The binder covered a surface of the anti-sigma F factor antagonist from Eubacteriales where a largely hydrophobic helix face meets loops bearing acidic side chains and an exposed phenylalanine, with histidines at one edge. All structures and outcomes described here came from computational prediction, and no binding was measured.

Target sequence: MQTYLDFQMKDDVLIVNIVGDLDHHQATQAREEIDRTIEAFKSKNLILDFSKVEFMDSSGIGVVMGRYNKVKEKGGEILIIGCSKYVKLILEMAGIFTIIRYCESLNEALEKFQAMEEQREVSGNDK

Starting binder, a 64-residue minibinder: MSEPTEEEREELREIRRLLRELIIIAGDEYIEYKENNKDPAYARELITIFRNLLKLYEAVSAMQ

The predicted pose of the binder on its target:
Amino acid sequence: MQTYLDFQMKDDVLIVNIVGDLDHHQATQAREEIDRTIEAFKSKNLILDFSKVEFMDSSGIGVVMGRYNKVKEKGGEILIIGCSKYVKLILEMAGIFTIIRYCESLNEALEKFQAMEEQREVSGNDK
Amino acid sequence: MSEPTEEEREELREIRRLLRELIIIAGDEYIEYKENNKDPAYARELITIFRNLLKLYEAVSAMQ
């Protein structure tokens, strides 16, 4: 079970590519690595990319929930992309999509962050 | 208190692998029945089995 994380920054959004299973064995390390990377880049906004996740359990739900809470404490936003039907089932059962928006692709998610920033700029320009 | 032997650890890994496969099968079948509005009683049984298999997977994972 070789699970690892890849990170990239784009337009002030930290993108976390999760590769492999996200279960009991991997959850603590994933949590710690994501948190260190958020701090290192000072990012407020997060995308969790599940496109290479085949399996997850309740420990994986904990990783998602913890990142939601951390991002919200910083005033940022979190989106989820790339889920298989199975991963969607797990996240849906946990109620994740009631608090975290899902996008089918990275480009869609980045467009949503762009739209949020444009709306803030329009509001800030009003007298 | 006693640690599992290497043979016991290998057996636990095989059990986890099989549970992983069963969980995915149960989840996929549940999704099929749910999305097609088939037999809601069976779908409820499938999601119960799915949850119980996940609990067992997590329990086996903790034995290592």

Each swap was made in the working design, meaning the best binder up to that point.

## Variant 1: A62D

A62D left predicted binding essentially unchanged. The alanine, in the binder's second helix, had only grazed target H24, whereas aspartate formed a hydrogen bond with it. Such a bond may gain little over the bonds both groups can make with water. Alanine was retained.

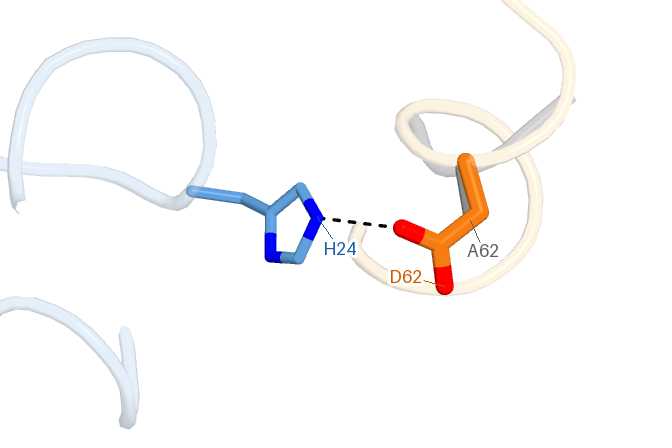
A62D beside target H24, with the old side chain in gray, the new one in orange and target residues in blue. Only one of the repeated predictions is pictured each time, with dashes for its possible hydrogen bonds; the text counts only contacts that most of the models share.

## Variant 2: Q64T

Q64T was predicted to boost binding. Glutamine at the binder's C-terminus had made marginal contact with target H25, while threonine formed a hydrogen bond to it, and binder I47 gained contact with target L89. The shorter, less flexible side chain may have been easier to hold against the histidine. This variant became the working design.

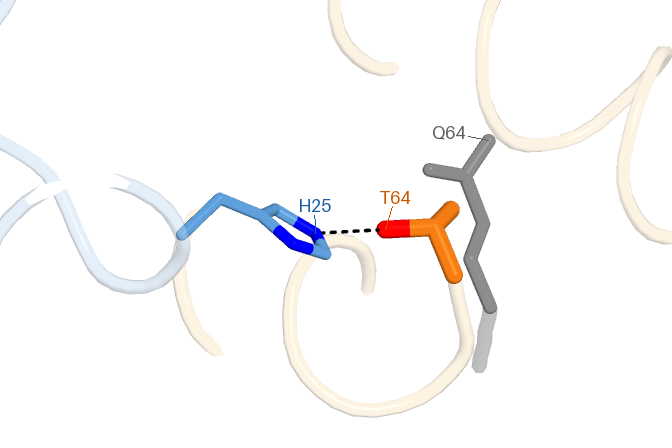
Q64T shown with target H25.

## Variant 3: L54F

With L54F, predicted affinity was lower. Leucine in the second helix had rested against target D57, and phenylalanine reached target F55 and I90 as well. However, binder E35 lost its salt bridge to target K85, and binder Y57 lost both its hydrogen bond to target D23 and its packing against target D57. The larger ring probably shifted the binder enough to disturb these interactions, and leucine was kept.

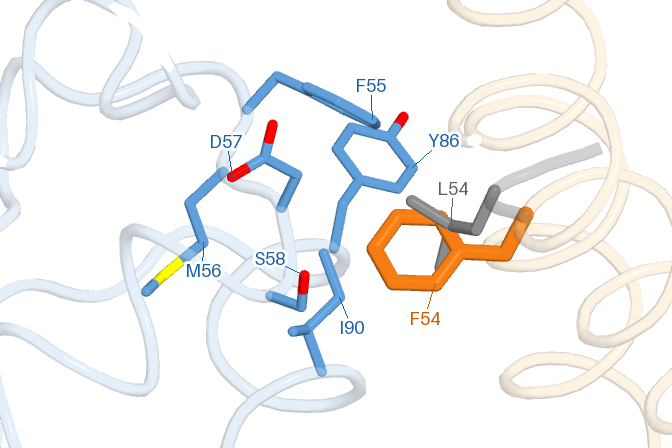
L54F among target F55, M56, D57, S58, Y86 and I90.

## Variant 4: Y30I

Y30I made no appreciable difference to predicted affinity. At this first-helix position, isoleucine lay against target L89 just as tyrosine had, although binder I47 lost its contact with that leucine. A branched hydrocarbon was apparently an adequate substitute for the aromatic ring. The working design kept tyrosine.

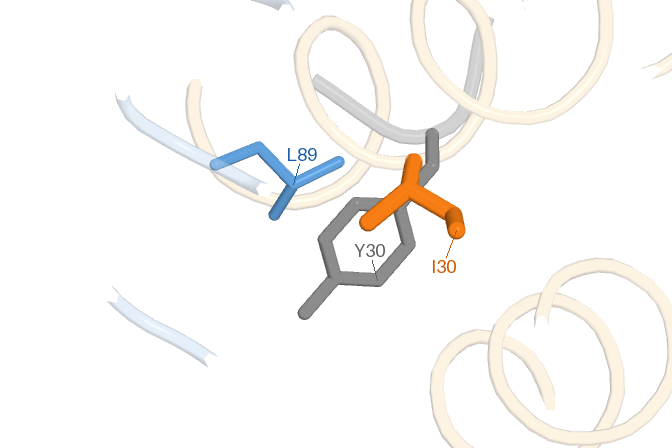
Y30I next to target L89.

## Variant 5: Y30R

Predicted binding was much weaker with Y30R. Arginine only brushed target L89, where tyrosine had packed against it. Contacts between binder I47 and target L89, and between binder Y57 and target D57, also disappeared. Since Y30I had lost the I47 contact without penalty, a likelier cause was the replacement of nonpolar packing with a charged group beside the leucine. The swap was discarded.

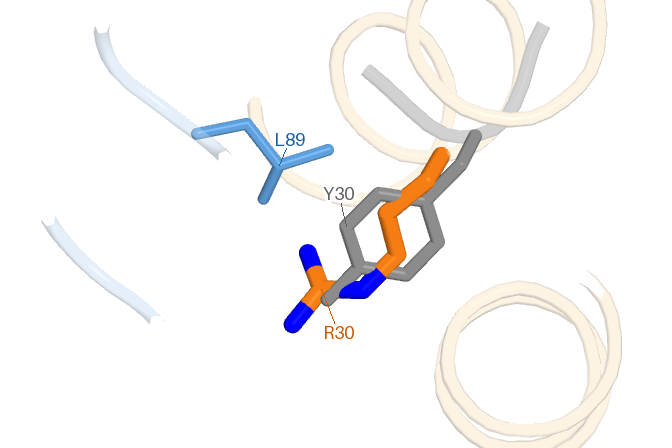
Y30R next to target L89.

## Variant 6: R20F

R20F was predicted to diminish binding sharply. Arginine in the first helix had formed salt bridges with target D21 and E54 while lying against target F55. The variant could not be placed reliably on the target, so its contacts were unknown. Phenylalanine cannot pair with carboxylates, which suggested that the positive charge had helped anchor the binder. Arginine stayed.

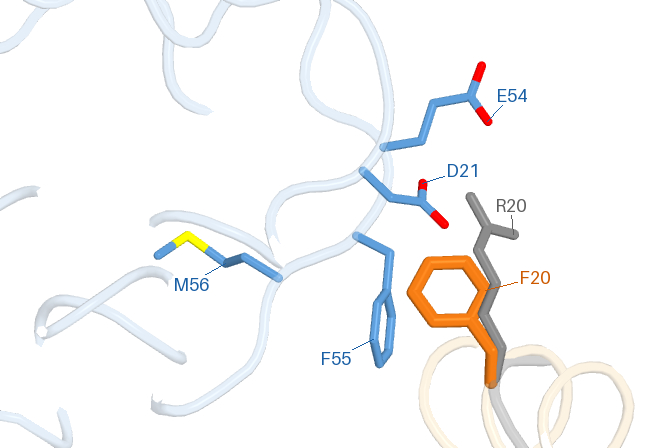
R20F laid onto the earlier design's pose, with target D21, E54, F55 and M56.

## Variant 7: I23T

Predicted affinity was higher after I23T. Both isoleucine and threonine at this first-helix position sat against target F55 and Y86, so the contacts did not explain the gain. Threonine retains the branched shape but is smaller and more polar, which may have eased the fit against the rings. The swap was carried forward alongside Q64T.

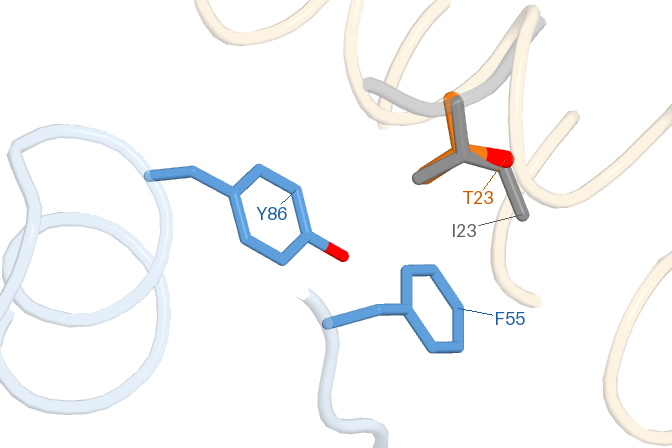
I23T against target F55 and Y86.

## Variant 8: D28Y

D28Y gave stronger predicted binding. Aspartate in the first helix had scarcely reached target Y86, whereas tyrosine packed against it. An aromatic ring offers a broad, largely nonpolar surface and was plausibly a better partner for the target's tyrosine than a short carboxylate. The working design now carried Q64T, I23T and D28Y.

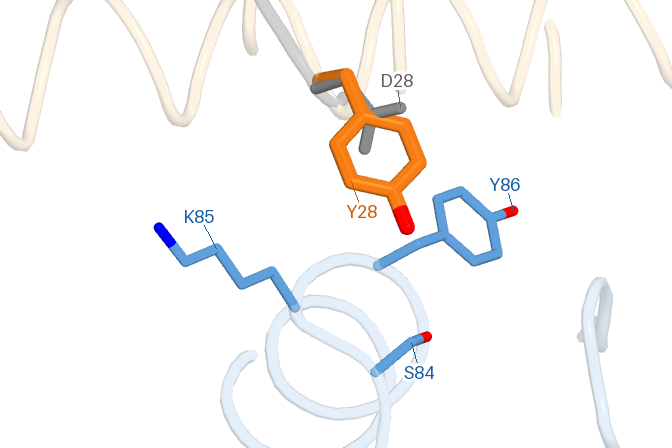
D28Y near target S84, K85 and Y86.

## Variant 9: Y57F

Predicted binding held steady with Y57F. Removing the hydroxyl from this second-helix residue eliminated its hydrogen bond to target D23, but the ring still contacted target D23, F55 and D57. The hydrogen bond therefore appeared dispensable while the ring stayed in place. Tyrosine remained in the working design.

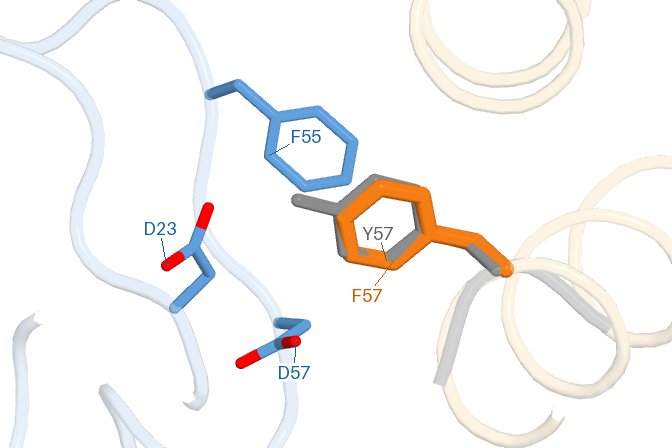
Y57F with target D23, F55 and D57.

## Variant 10: A62R

A62R neither raised nor lowered predicted affinity noticeably. Unlike alanine, which was nearly out of reach of target H24, arginine both lay against the histidine and formed a hydrogen bond with it. Together with A62D, this suggested that the position tolerated either charge but gained little from bonding to H24. Alanine was again kept.

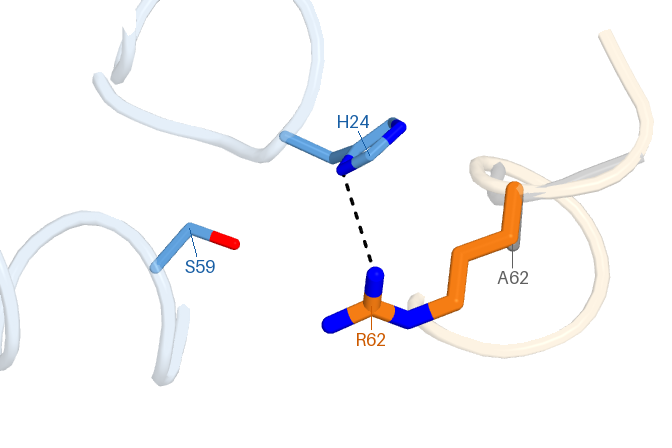
A62R near target H24 and S59.

## Variant 11: E7K

E7K had no clear effect on predicted binding. Neither glutamate nor lysine, early in the binder's first helix, made persistent contact with the target. The charge reversal was probably too remote to matter, and it was not adopted.

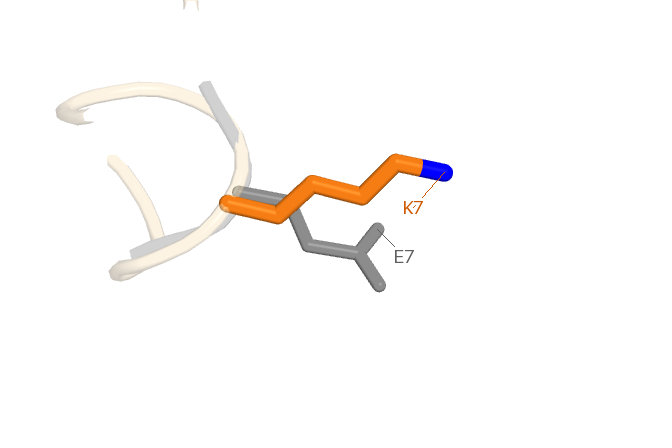
E7K, with no target residue close enough to be drawn.

## Variant 12: K55A

With K55A, predicted affinity stayed about the same. This second-helix position had no stable target contact with either side chain. Binder Y57 stopped packing against target D23, apparently at little cost. Lysine was retained.

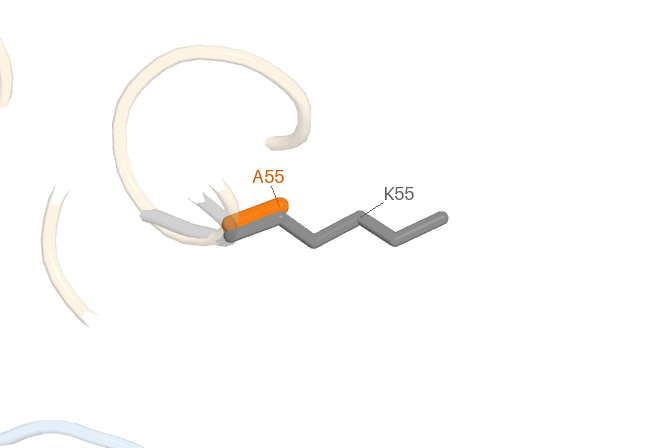
K55A, with no target residue near enough to appear.

## Variant 13: A41K

A41K left predicted binding where it was. Neither alanine nor lysine engaged the target consistently from this site in the second helix, so the added length and charge presumably faced solvent. The working design was unchanged.

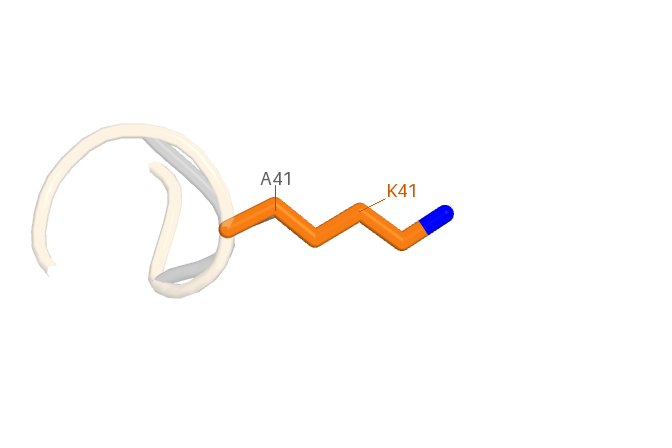
A41K, with no target residue within drawing range.

## Variant 14: R13K

Predicted affinity was similar after R13K. The swap preserved a positive charge in the first helix, and neither side chain held a contact with the target, consistent with the neutral result. It was not carried forward.

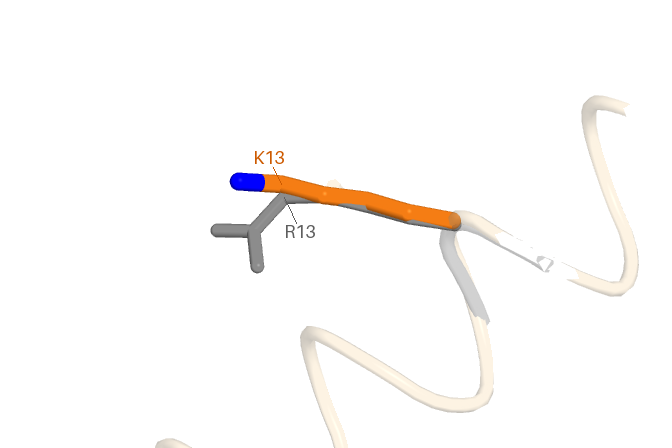
R13K, without any target residue close enough to show.

## Variant 15: R16V

R16V did not appreciably alter predicted binding. Arginine in the first helix had formed a hydrogen bond with target H25, while the much shorter valine made no lasting contact. That bond evidently contributed little, perhaps because holding a long, flexible side chain in place offset its benefit. Arginine was kept.

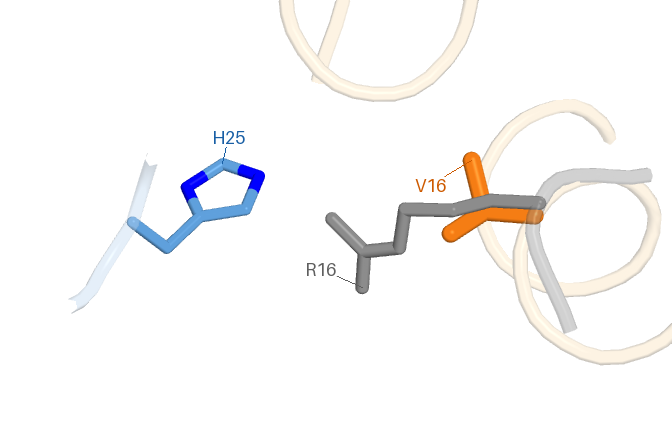
R16V shown with target H25.

## Variant 16: K34R

Predicted binding was comparable with K34R. Lysine in the first helix had made only glancing contact with target E92, and arginine formed a salt bridge with it. Water competes strongly for exposed charges, which may explain why the pairing brought no clear benefit. Lysine remained.

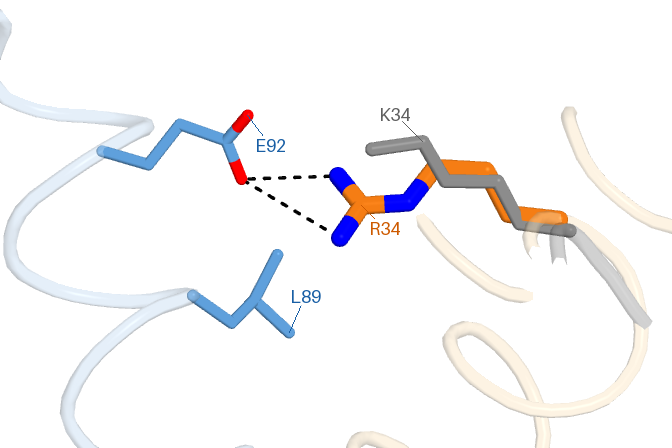
K34R near target L89 and E92.

## The final design

The best design overall was variant 8, which combined I23T, D28Y and Q64T. Its predicted binding was much stronger than that of the starting binder, and its interface was modelled with confidence.

Final sequence: MSEPTEEEREELREIRRLLRELTIIAGYEYIEYKENNKDPAYARELITIFRNLLKLYEAVSAMT

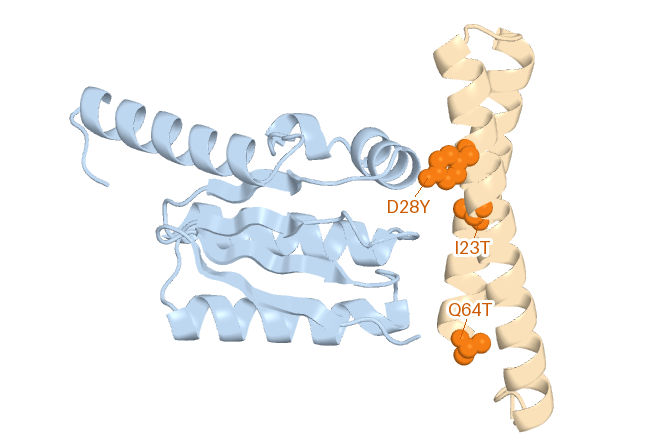
The final complex, with the target in pale blue, the binder in pale orange and side chains that differ from the start as orange spheres.

## What the predictions favored

Against target D21, E54 and F55, the predictions favored arginine at binder position 20, where it could pair with the acids and lie against the ring. Along the hydrophobic helix, they favored tyrosine or isoleucine at binder position 30 against target L89, and tyrosine over aspartate at position 28 against target Y86. Threonine was preferred at position 23, beside target F55, and at position 64, where it bonded to target H25. Leucine suited position 54, and either tyrosine or phenylalanine served at position 57.

The modelled interface also relied on residues that were never swapped, so their preferences remained untested. Binder I24, I31, F50 and R51 together covered target F55, K85, Y86, L89, I90 and M93. Binder E35 paired with target K85, S61 bonded to target H25, and E58 bonded to target S58 despite lying near the like charge of target D57.

The predictions argued most strongly against replacing binder R20 with a nonpolar ring or placing arginine at position 30, and also against enlarging position 54 to phenylalanine. Adding polar contacts to target H24 or E92, or changing binder residues away from the interface, brought no clear predicted gain.